Reading the interface between a nanobody and an SCP2 domain

The target is an SCP2 domain-containing protein from Nitrososphaerota, possibly just one domain of it: MVNKSLSALRELVALASEKPLIKMRTARMVKTFQFKPSDSPPYYLQIVNGVLKVGEGEATNPVATIIATDEDLAGIIKGNVDPVQLFFAGRVKVQGSLFDAQELATILRDAAR

The starting binder is a nanobody (VHH) of 115 residues: EVQLVESGGGLVQAGESLRLSCAASGSIFPLIYTGWYRQPPGKQREGVAAIFGSDSIYYAESVKGRFAISKANAKNTVYLQMNSLRPEDTAVYYCKVDDNESEYWGQGTQVTVSS

A model of the two together, with the target as the first chain:
């Protein structure tokens, strides 16, 4: 069974593939972001030169690992909640680069529009 | 390695004010998140106020309108002005900072508000 946040991410990536601004924003990126829901299997987002791909499981060498419940991750990915508010509240943890996690959050928000 | 110097805690009467400060040094990256957390007696640590980036400010609902967070970027120092203190604000207050690599926590300073 596919978890709610992973399904949201796959849908968002499909939409983002059609948006020139997202392609331009990500054109020089080579980064992998790990998601570890506390209550669902992990997955990751790989961004390589304007191409966004979703993978299941654990990635090698992610720049950041984002840890939260599946519901909170879905809310972040869909743009329904400010991820910094959840980080402040202790509902989201970030291992690795907080700067890169912030960059991802802006990309996801812009892709959802 | 980031080093944190906290000051400003103490014992006060309800209705009075305190100002906490926390100076961070040793980071080679800008501090992207700075804030204050507190741990009331017998309870979990909770967020009080934080600044993310240059101008995003967050407050716990219980302190909105009474507490004000600010920072002096040139000194890498964050302040917490605590007005209209109540006995339920009694806690150990911790400074937290994050740079581009790690999070850092202060040792904590006790704030005690008597009725």
């Amino acid at each position: 069974m596919v978890n709610k946040s992973l399904s949201a991410l796959r849908e968002l990536v499909a939409l983002a593939s059609e948006k020139p601004l997202i392609k331009m924003r990500t054109a020089r990126m080579v980064k992998t972001f790990q998601f570890k829901p506390s209550d669902s299997p992990p997955y990751y987002l790989q961004i390589v030169n304007g191409v966004l791909k979703v993978g299941e499981g654990e990635a090698t060498n992610p720049v950041a690992t984002i840890i939260a419940t599946d519901e909170d991750l879905a809310g972040i990915i869909k743009g329904n909640v400010d991820p910094v508010q959840l980080f402040f509240a202790g509902r989201v943890k970030v291992q690795g680069s907080l700067f890169d996690a912030q960059e991802l959050a802006t990309i996801l928000r812009d892709a959802a529009r | 390695e980031v080093q944190l110097v906290e000051s400003g805690g103490g014992l006060v009467q309800a209705g009075e004010s305190l100002r906490l400060s926390c100076a961070a040094s040793g980071s080679i990256f800008p501090l992207i998140y700075t804030g204050w957390y507190r741990q009331p007696p017998g309870k979990q640590r909770e967020g009080v106020a934080a600044i993310f980036g240059s101008d995003s400010i967050y407050y716990a609902e219980s302190v909105k309108g009474r507490f004000a967070i600010s920072k002096a970027n040139a000194k890498n120092t964050v302040y917490l002005q605590m007005n209209s203190l109540r006995p339920e604000d009694t806690a150990v207050y911790y400074c937290k900072v994050d740079d581009n690599e790690s999070e850092y926590w202060g040792q904590g300073t006790q704030v005690t508000v008597s009725s």

The site is a mostly hydrophobic patch formed by the target's helical residues V84, Q85, F87, F88, L98, F99 and Q102, with V63, D82, G96 and S97 in neighbouring loops. Numbering runs sequentially along each chain and follows no antibody scheme. All structures and outcomes here come from a predictive model, and none has been tested experimentally. Each step makes one or more replacements in the template, meaning the best design so far, and is compared with it.

Step 1 is Y33->W in the binder's CDR1, where the tyrosine rests against target F87. The result is a large predicted loss, and the starting design remains the template. The model cannot place the variant with confidence, so there are no new contacts to read. One possible explanation is that the bulkier indole does not fit the space beside F87.

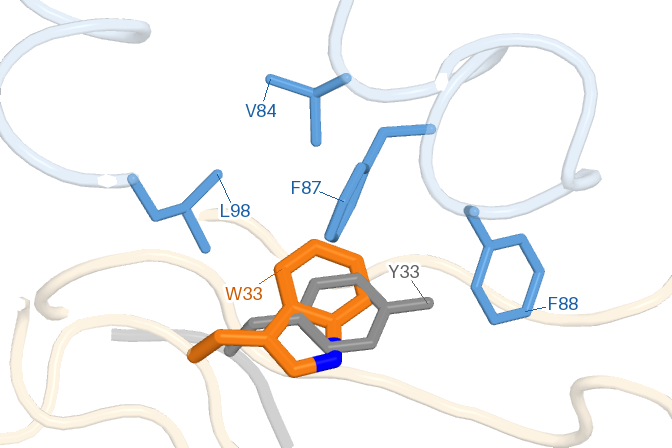
Binder Y33->W near target F87 and F88, with the old side chain in gray, the new one in orange and target residues in blue. Throughout, dashed lines are the polar contacts of just the one model drawn; the text counts only contacts that most of the models share.

Step 2 makes F52->I in CDR2, where the phenylalanine lies against target V84, L98 and Q102. This is predicted to be strongly deleterious and is discarded. No reliable binding mode emerges. Isoleucine is still hydrophobic, so the position probably depends on the reach and flat shape of the ring as well.

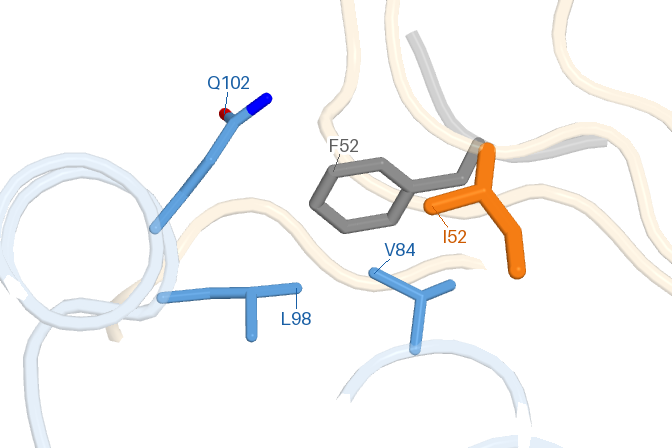
Binder F52->I laid onto the template's pose, beside target V84, L98 and Q102.

Step 3 is N100->D in CDR3. The asparagine hydrogen bonds to target S97 and to the backbone of target F99. The replacement brings a predicted gain and becomes the template. The aspartate keeps both bonds, packs against S97, and adds hydrogen bonds to the backbone of target L98 through its side chain and its own main chain. Binder F52 loses its contact with L98. A carboxylate is a good acceptor for backbone NH groups, which likely explains why it suits this stretch of the target.

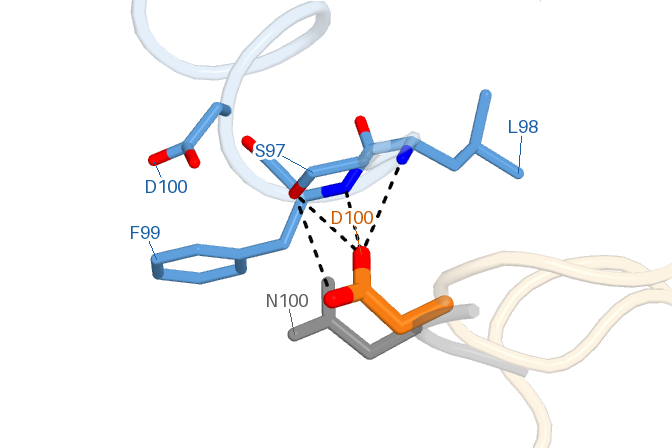
Binder N100->D with target S97, L98 and F99.

Step 4 tries Y33->F, removing the hydroxyl from the binder ring that touches target F87. It is predicted to be neutral, so the template keeps its tyrosine. The phenylalanine contacts both F87 and F88, while binder D98 loses touch with target L98. The hydroxyl appears dispensable as long as a ring of this size stays.

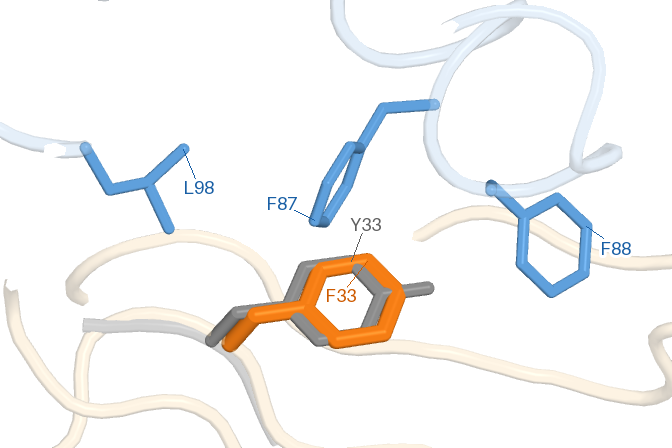
Binder Y33->F with target F87, F88 and L98.

Step 5 combines F52->G, Y58->L and Y59->H in CDR2. In the template, F52 touches target V84 and Q102, Y58 hydrogen bonds to target D82 and packs against D82, V84, Q85 and F88, and Y59 only grazes F88. Together they give a large predicted loss and are dropped. The complex has no dependable pose. Removing both rings around V84 plausibly strips away much of the packing, though the damage cannot be divided among the replacements.

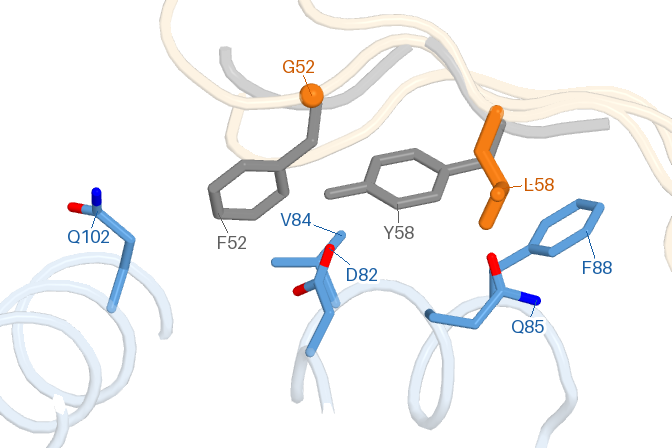
Binder Y58->L and F52->G laid onto the template's pose, near target D82, V84, Q85, F88 and Q102.

Step 6 is D100->W, replacing the binder aspartate that bonds to target S97 and the backbone of L98 and F99. The prediction is a loss, and the aspartate stays. Tryptophan retains the main-chain bond to L98 and leans on F99, but the side-chain hydrogen bonds are gone. Hydrophobic contact seems to be a poor trade for them.

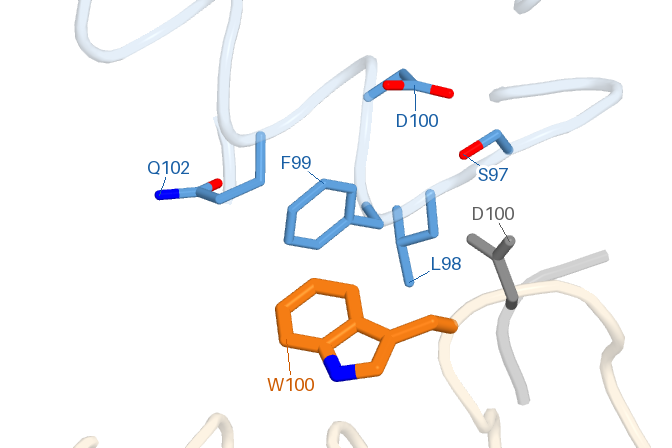
Binder D100->W with target S97, L98, F99 and Q102.

Step 7 puts Y33->D at the binder position facing target F87. A large predicted loss follows, leaving the template as it is. The model finds no convincing placement. Aspartate probably both gives up the ring packing and brings a charge to a nonpolar surface with nothing to compensate it.

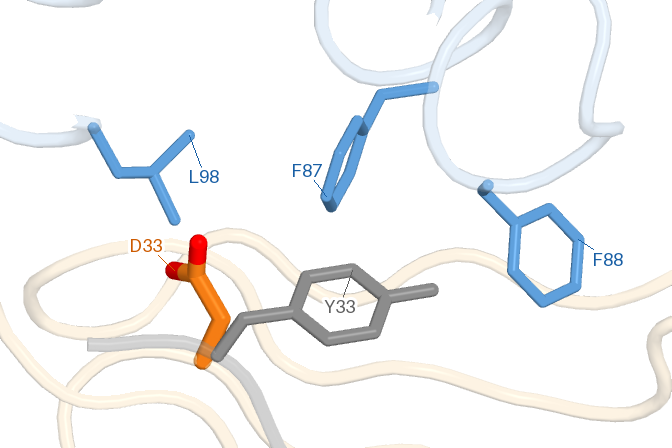
Binder Y33->D laid onto the template's pose, near target F87, F88 and L98.

Step 8 pairs Y33->A with A50->V. The binder's tyrosine contacts target F87, and its alanine in CDR2 contacts target F88. The pair is predicted to be strongly deleterious and is not kept. With the pose uncertain, the cause could be a gap left at position 33, crowding of F88 by the valine, or both.

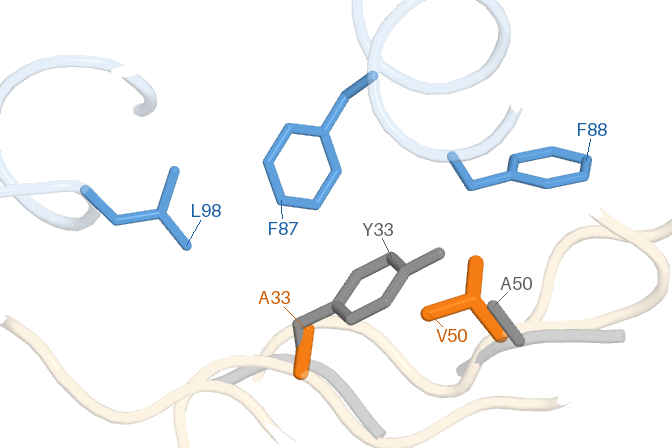
Binder Y33->A and A50->V near target F87, F88 and L98.

Step 9 makes F52->Y along with K96->H and D98->E in CDR3. Binder F52 sits against target V84 and Q102, binder K96 brushes target F87, and binder D98 touches target L98. This set is rejected with a large predicted loss. No trustworthy complex is modelled. The added hydroxyl at 52 may be hard to accommodate, but the CDR3 replacements could equally be responsible.

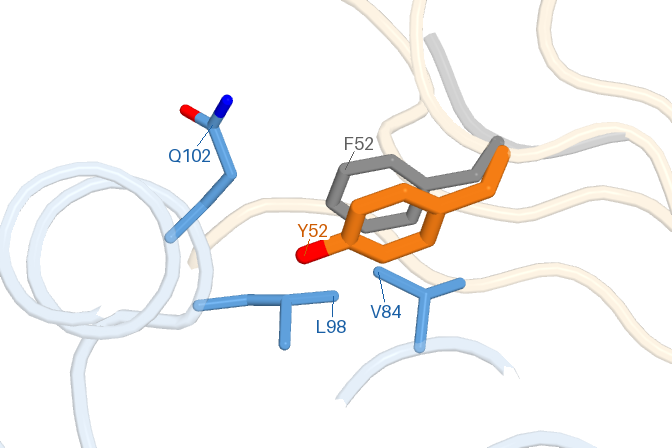
Binder F52->Y laid onto the template's pose, beside target V84, L98 and Q102.

Step 10 joins Y33->F, at the contact with target F87, to D100->S, at the hydrogen bonds with target S97, L98 and F99. The combination is predicted to be deleterious, and the template stands. F33 again reaches F87 and F88, while the serine holds only the main-chain bond to L98. Since Y33->F alone is predicted to be neutral in this template, the serine is the likely cause, being too short and lacking the charge to stand in for the carboxylate.

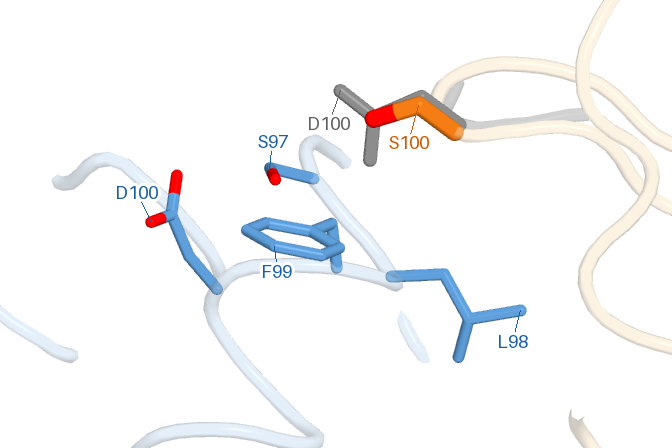
Binder D100->S with target S97, L98 and F99.

Step 11 combines Y33->W, Y58->F and Y59->S. Binder Y33 touches target F87, Y58 bonds to D82 and covers V84, Q85 and F88, and Y59 lies at the fringe of F88. The predicted loss is large, so none is carried forward. The pose is again unreliable. Y33->W has already had this effect by itself, which means we learn little about the hydroxyl of Y58.

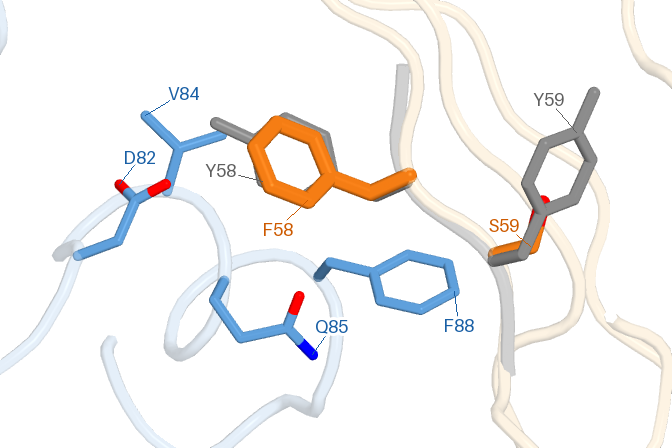
Binder Y58->F and Y59->S laid onto the template's pose, near target D82, V84, Q85 and F88.

Step 12 makes D98->N and E101->R in CDR3. Binder D98 contacts target L98, and binder E101 only skims target G96 and S97. The pair is predicted to be beneficial, and both enter the template. The asparagine keeps the L98 contact and the arginine settles against S97. No new salt bridge appears, so the contacts explain little. Less negative charge around binder D100 and next to a hydrophobic surface may help, but neither replacement is tested alone.

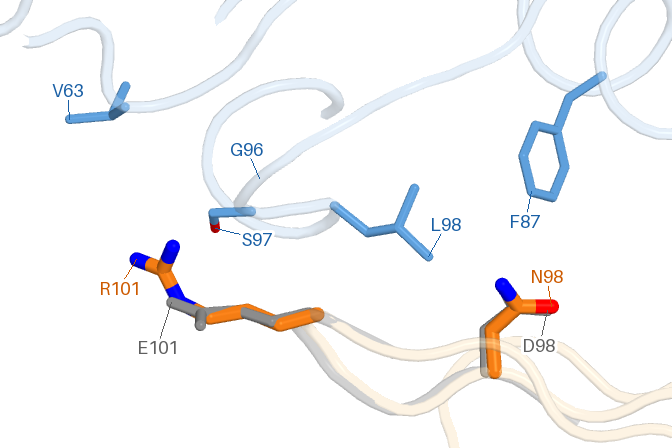
Binder E101->R and D98->N with target V63, F87, G96, S97 and L98.

Step 13 applies Y33->F to this updated template, where the tyrosine still meets target F87. There is no appreciable predicted change, and it is not adopted. F33 touches F87 and F88, and the binder's framework residue Y37, which hydrogen bonds to the backbone of F88 in the starting design, gains packing against that residue. Evidently extra contacts need not mean stronger predicted binding.

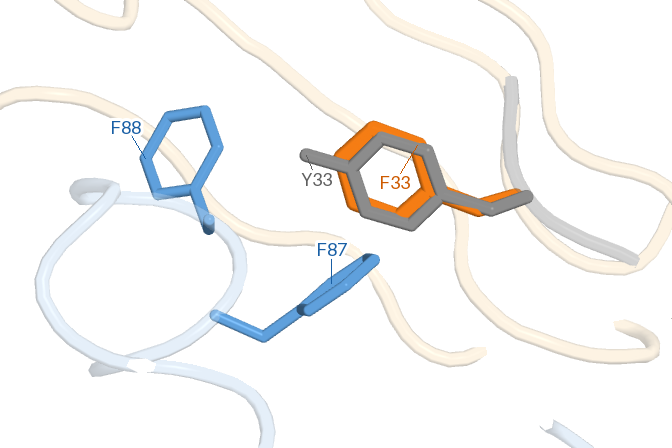
Binder Y33->F with target F87 and F88.

Step 14 couples I32->F in CDR1 with F52->V. The binder's isoleucine touches target F99, and its phenylalanine touches target V84 and Q102. The outcome is a large predicted loss, and both are set aside. The new F32 spreads over L98, F99 and Q102, but V52 reaches only V84, and binder Y58 no longer packs against D82. A ring at 32 apparently cannot make up for the one removed at 52. That reading agrees with F52->I, although I32->F may carry a cost of its own.

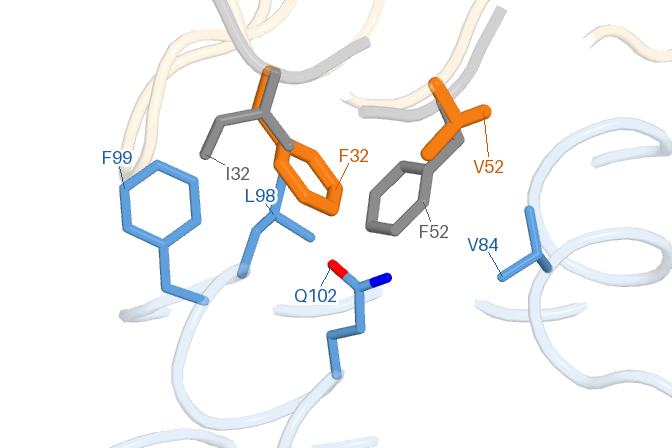
Binder I32->F and F52->V with target V84, L98, F99 and Q102.

Step 15 is Y58->K, replacing the binder tyrosine that bonds to target D82 and packs against D82, V84, Q85 and F88. It comes out as a predicted loss, so Y58 is retained. The lysine forms a salt bridge with D82 and still touches V84, Q85 and F88, and binder F52 picks up a contact with target F87. A flexible chain probably covers this surface less well than a rigid ring, and the salt bridge does not repay the difference.

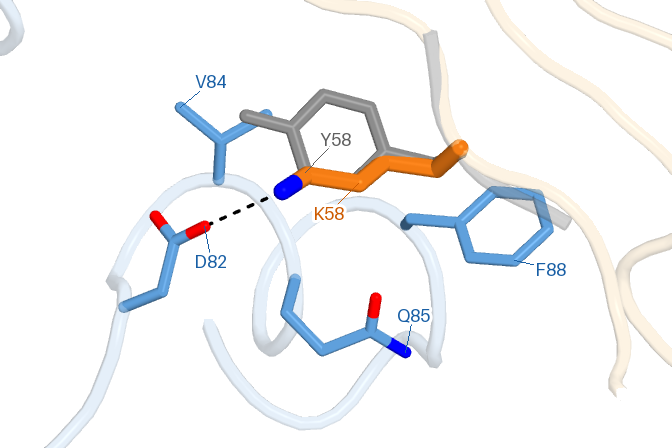
Binder Y58->K with target D82, V84, Q85 and F88.

Step 16 combines F29->E and Y33->F in CDR1 with S56->R in CDR2. Binder F29 and S56 make no persistent contact with the target, while Y33 touches target F87. This gives a predicted gain, and all three join the template. E29 stays clear of the target, F33 contacts F87 and F88, and R56 forms a salt bridge with D82. That bridge is a plausible source of the gain, since it comes without sacrificing Y58 and Y33->F alone is predicted to be neutral. Still, R56 is not separated from E29, so the credit belongs to the set.

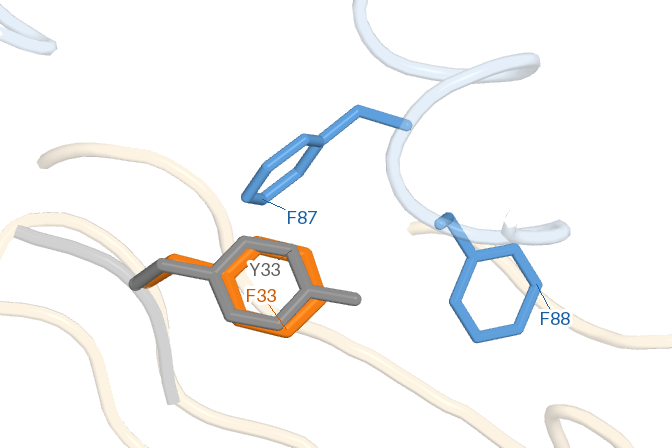
Binder Y33->F against target F87 and F88.

The design from step 16 is the best overall, with a large predicted gain over the start and a confidently modelled interface. It carries F29->E, Y33->F, S56->R, D98->N, N100->D and E101->R: EVQLVESGGGLVQAGESLRLSCAASGSIEPLIFTGWYRQPPGKQREGVAAIFGSDRIYYAESVKGRFAISKANAKNTVYLQMNSLRPEDTAVYYCKVNDDRSEYWGQGTQVTVSS

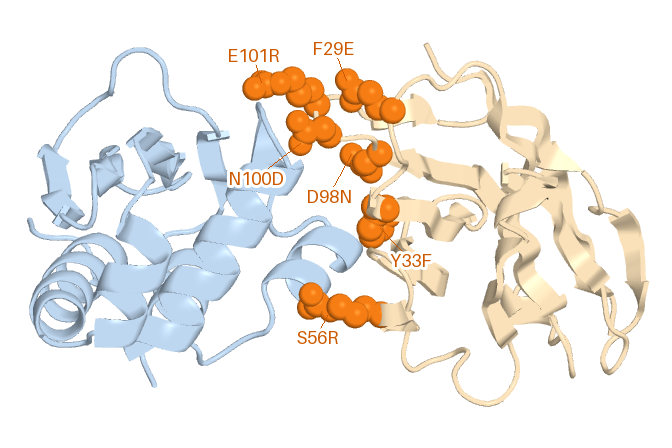
The whole final complex, with the target in pale blue, the binder in pale orange and the side chains that differ from the start as orange spheres.

For this target, the predictions favor aromatic rings over the hydrophobic patch and polar groups along its edges. The binder's preferred rings are phenylalanine or tyrosine at 33 against target F87, phenylalanine at 52 against V84 and Q102, and tyrosine at 58 across D82, V84, Q85 and F88. Binder I32, Y37 and A50 complete the packing on target L98, F99 and F88, though none is varied alone.

At one edge, the predictions favor aspartate at binder position 100 to engage target S97 and the backbone of L98 and F99, with binder N98 and R101 supported as a pair. At the other, binder R56 reaches target D82, with support only as part of a combination. They argue against tryptophan or aspartate at 33, smaller aliphatic side chains at 52, giving up the carboxylate at 100, and trading the ring at 58 for a salt bridge.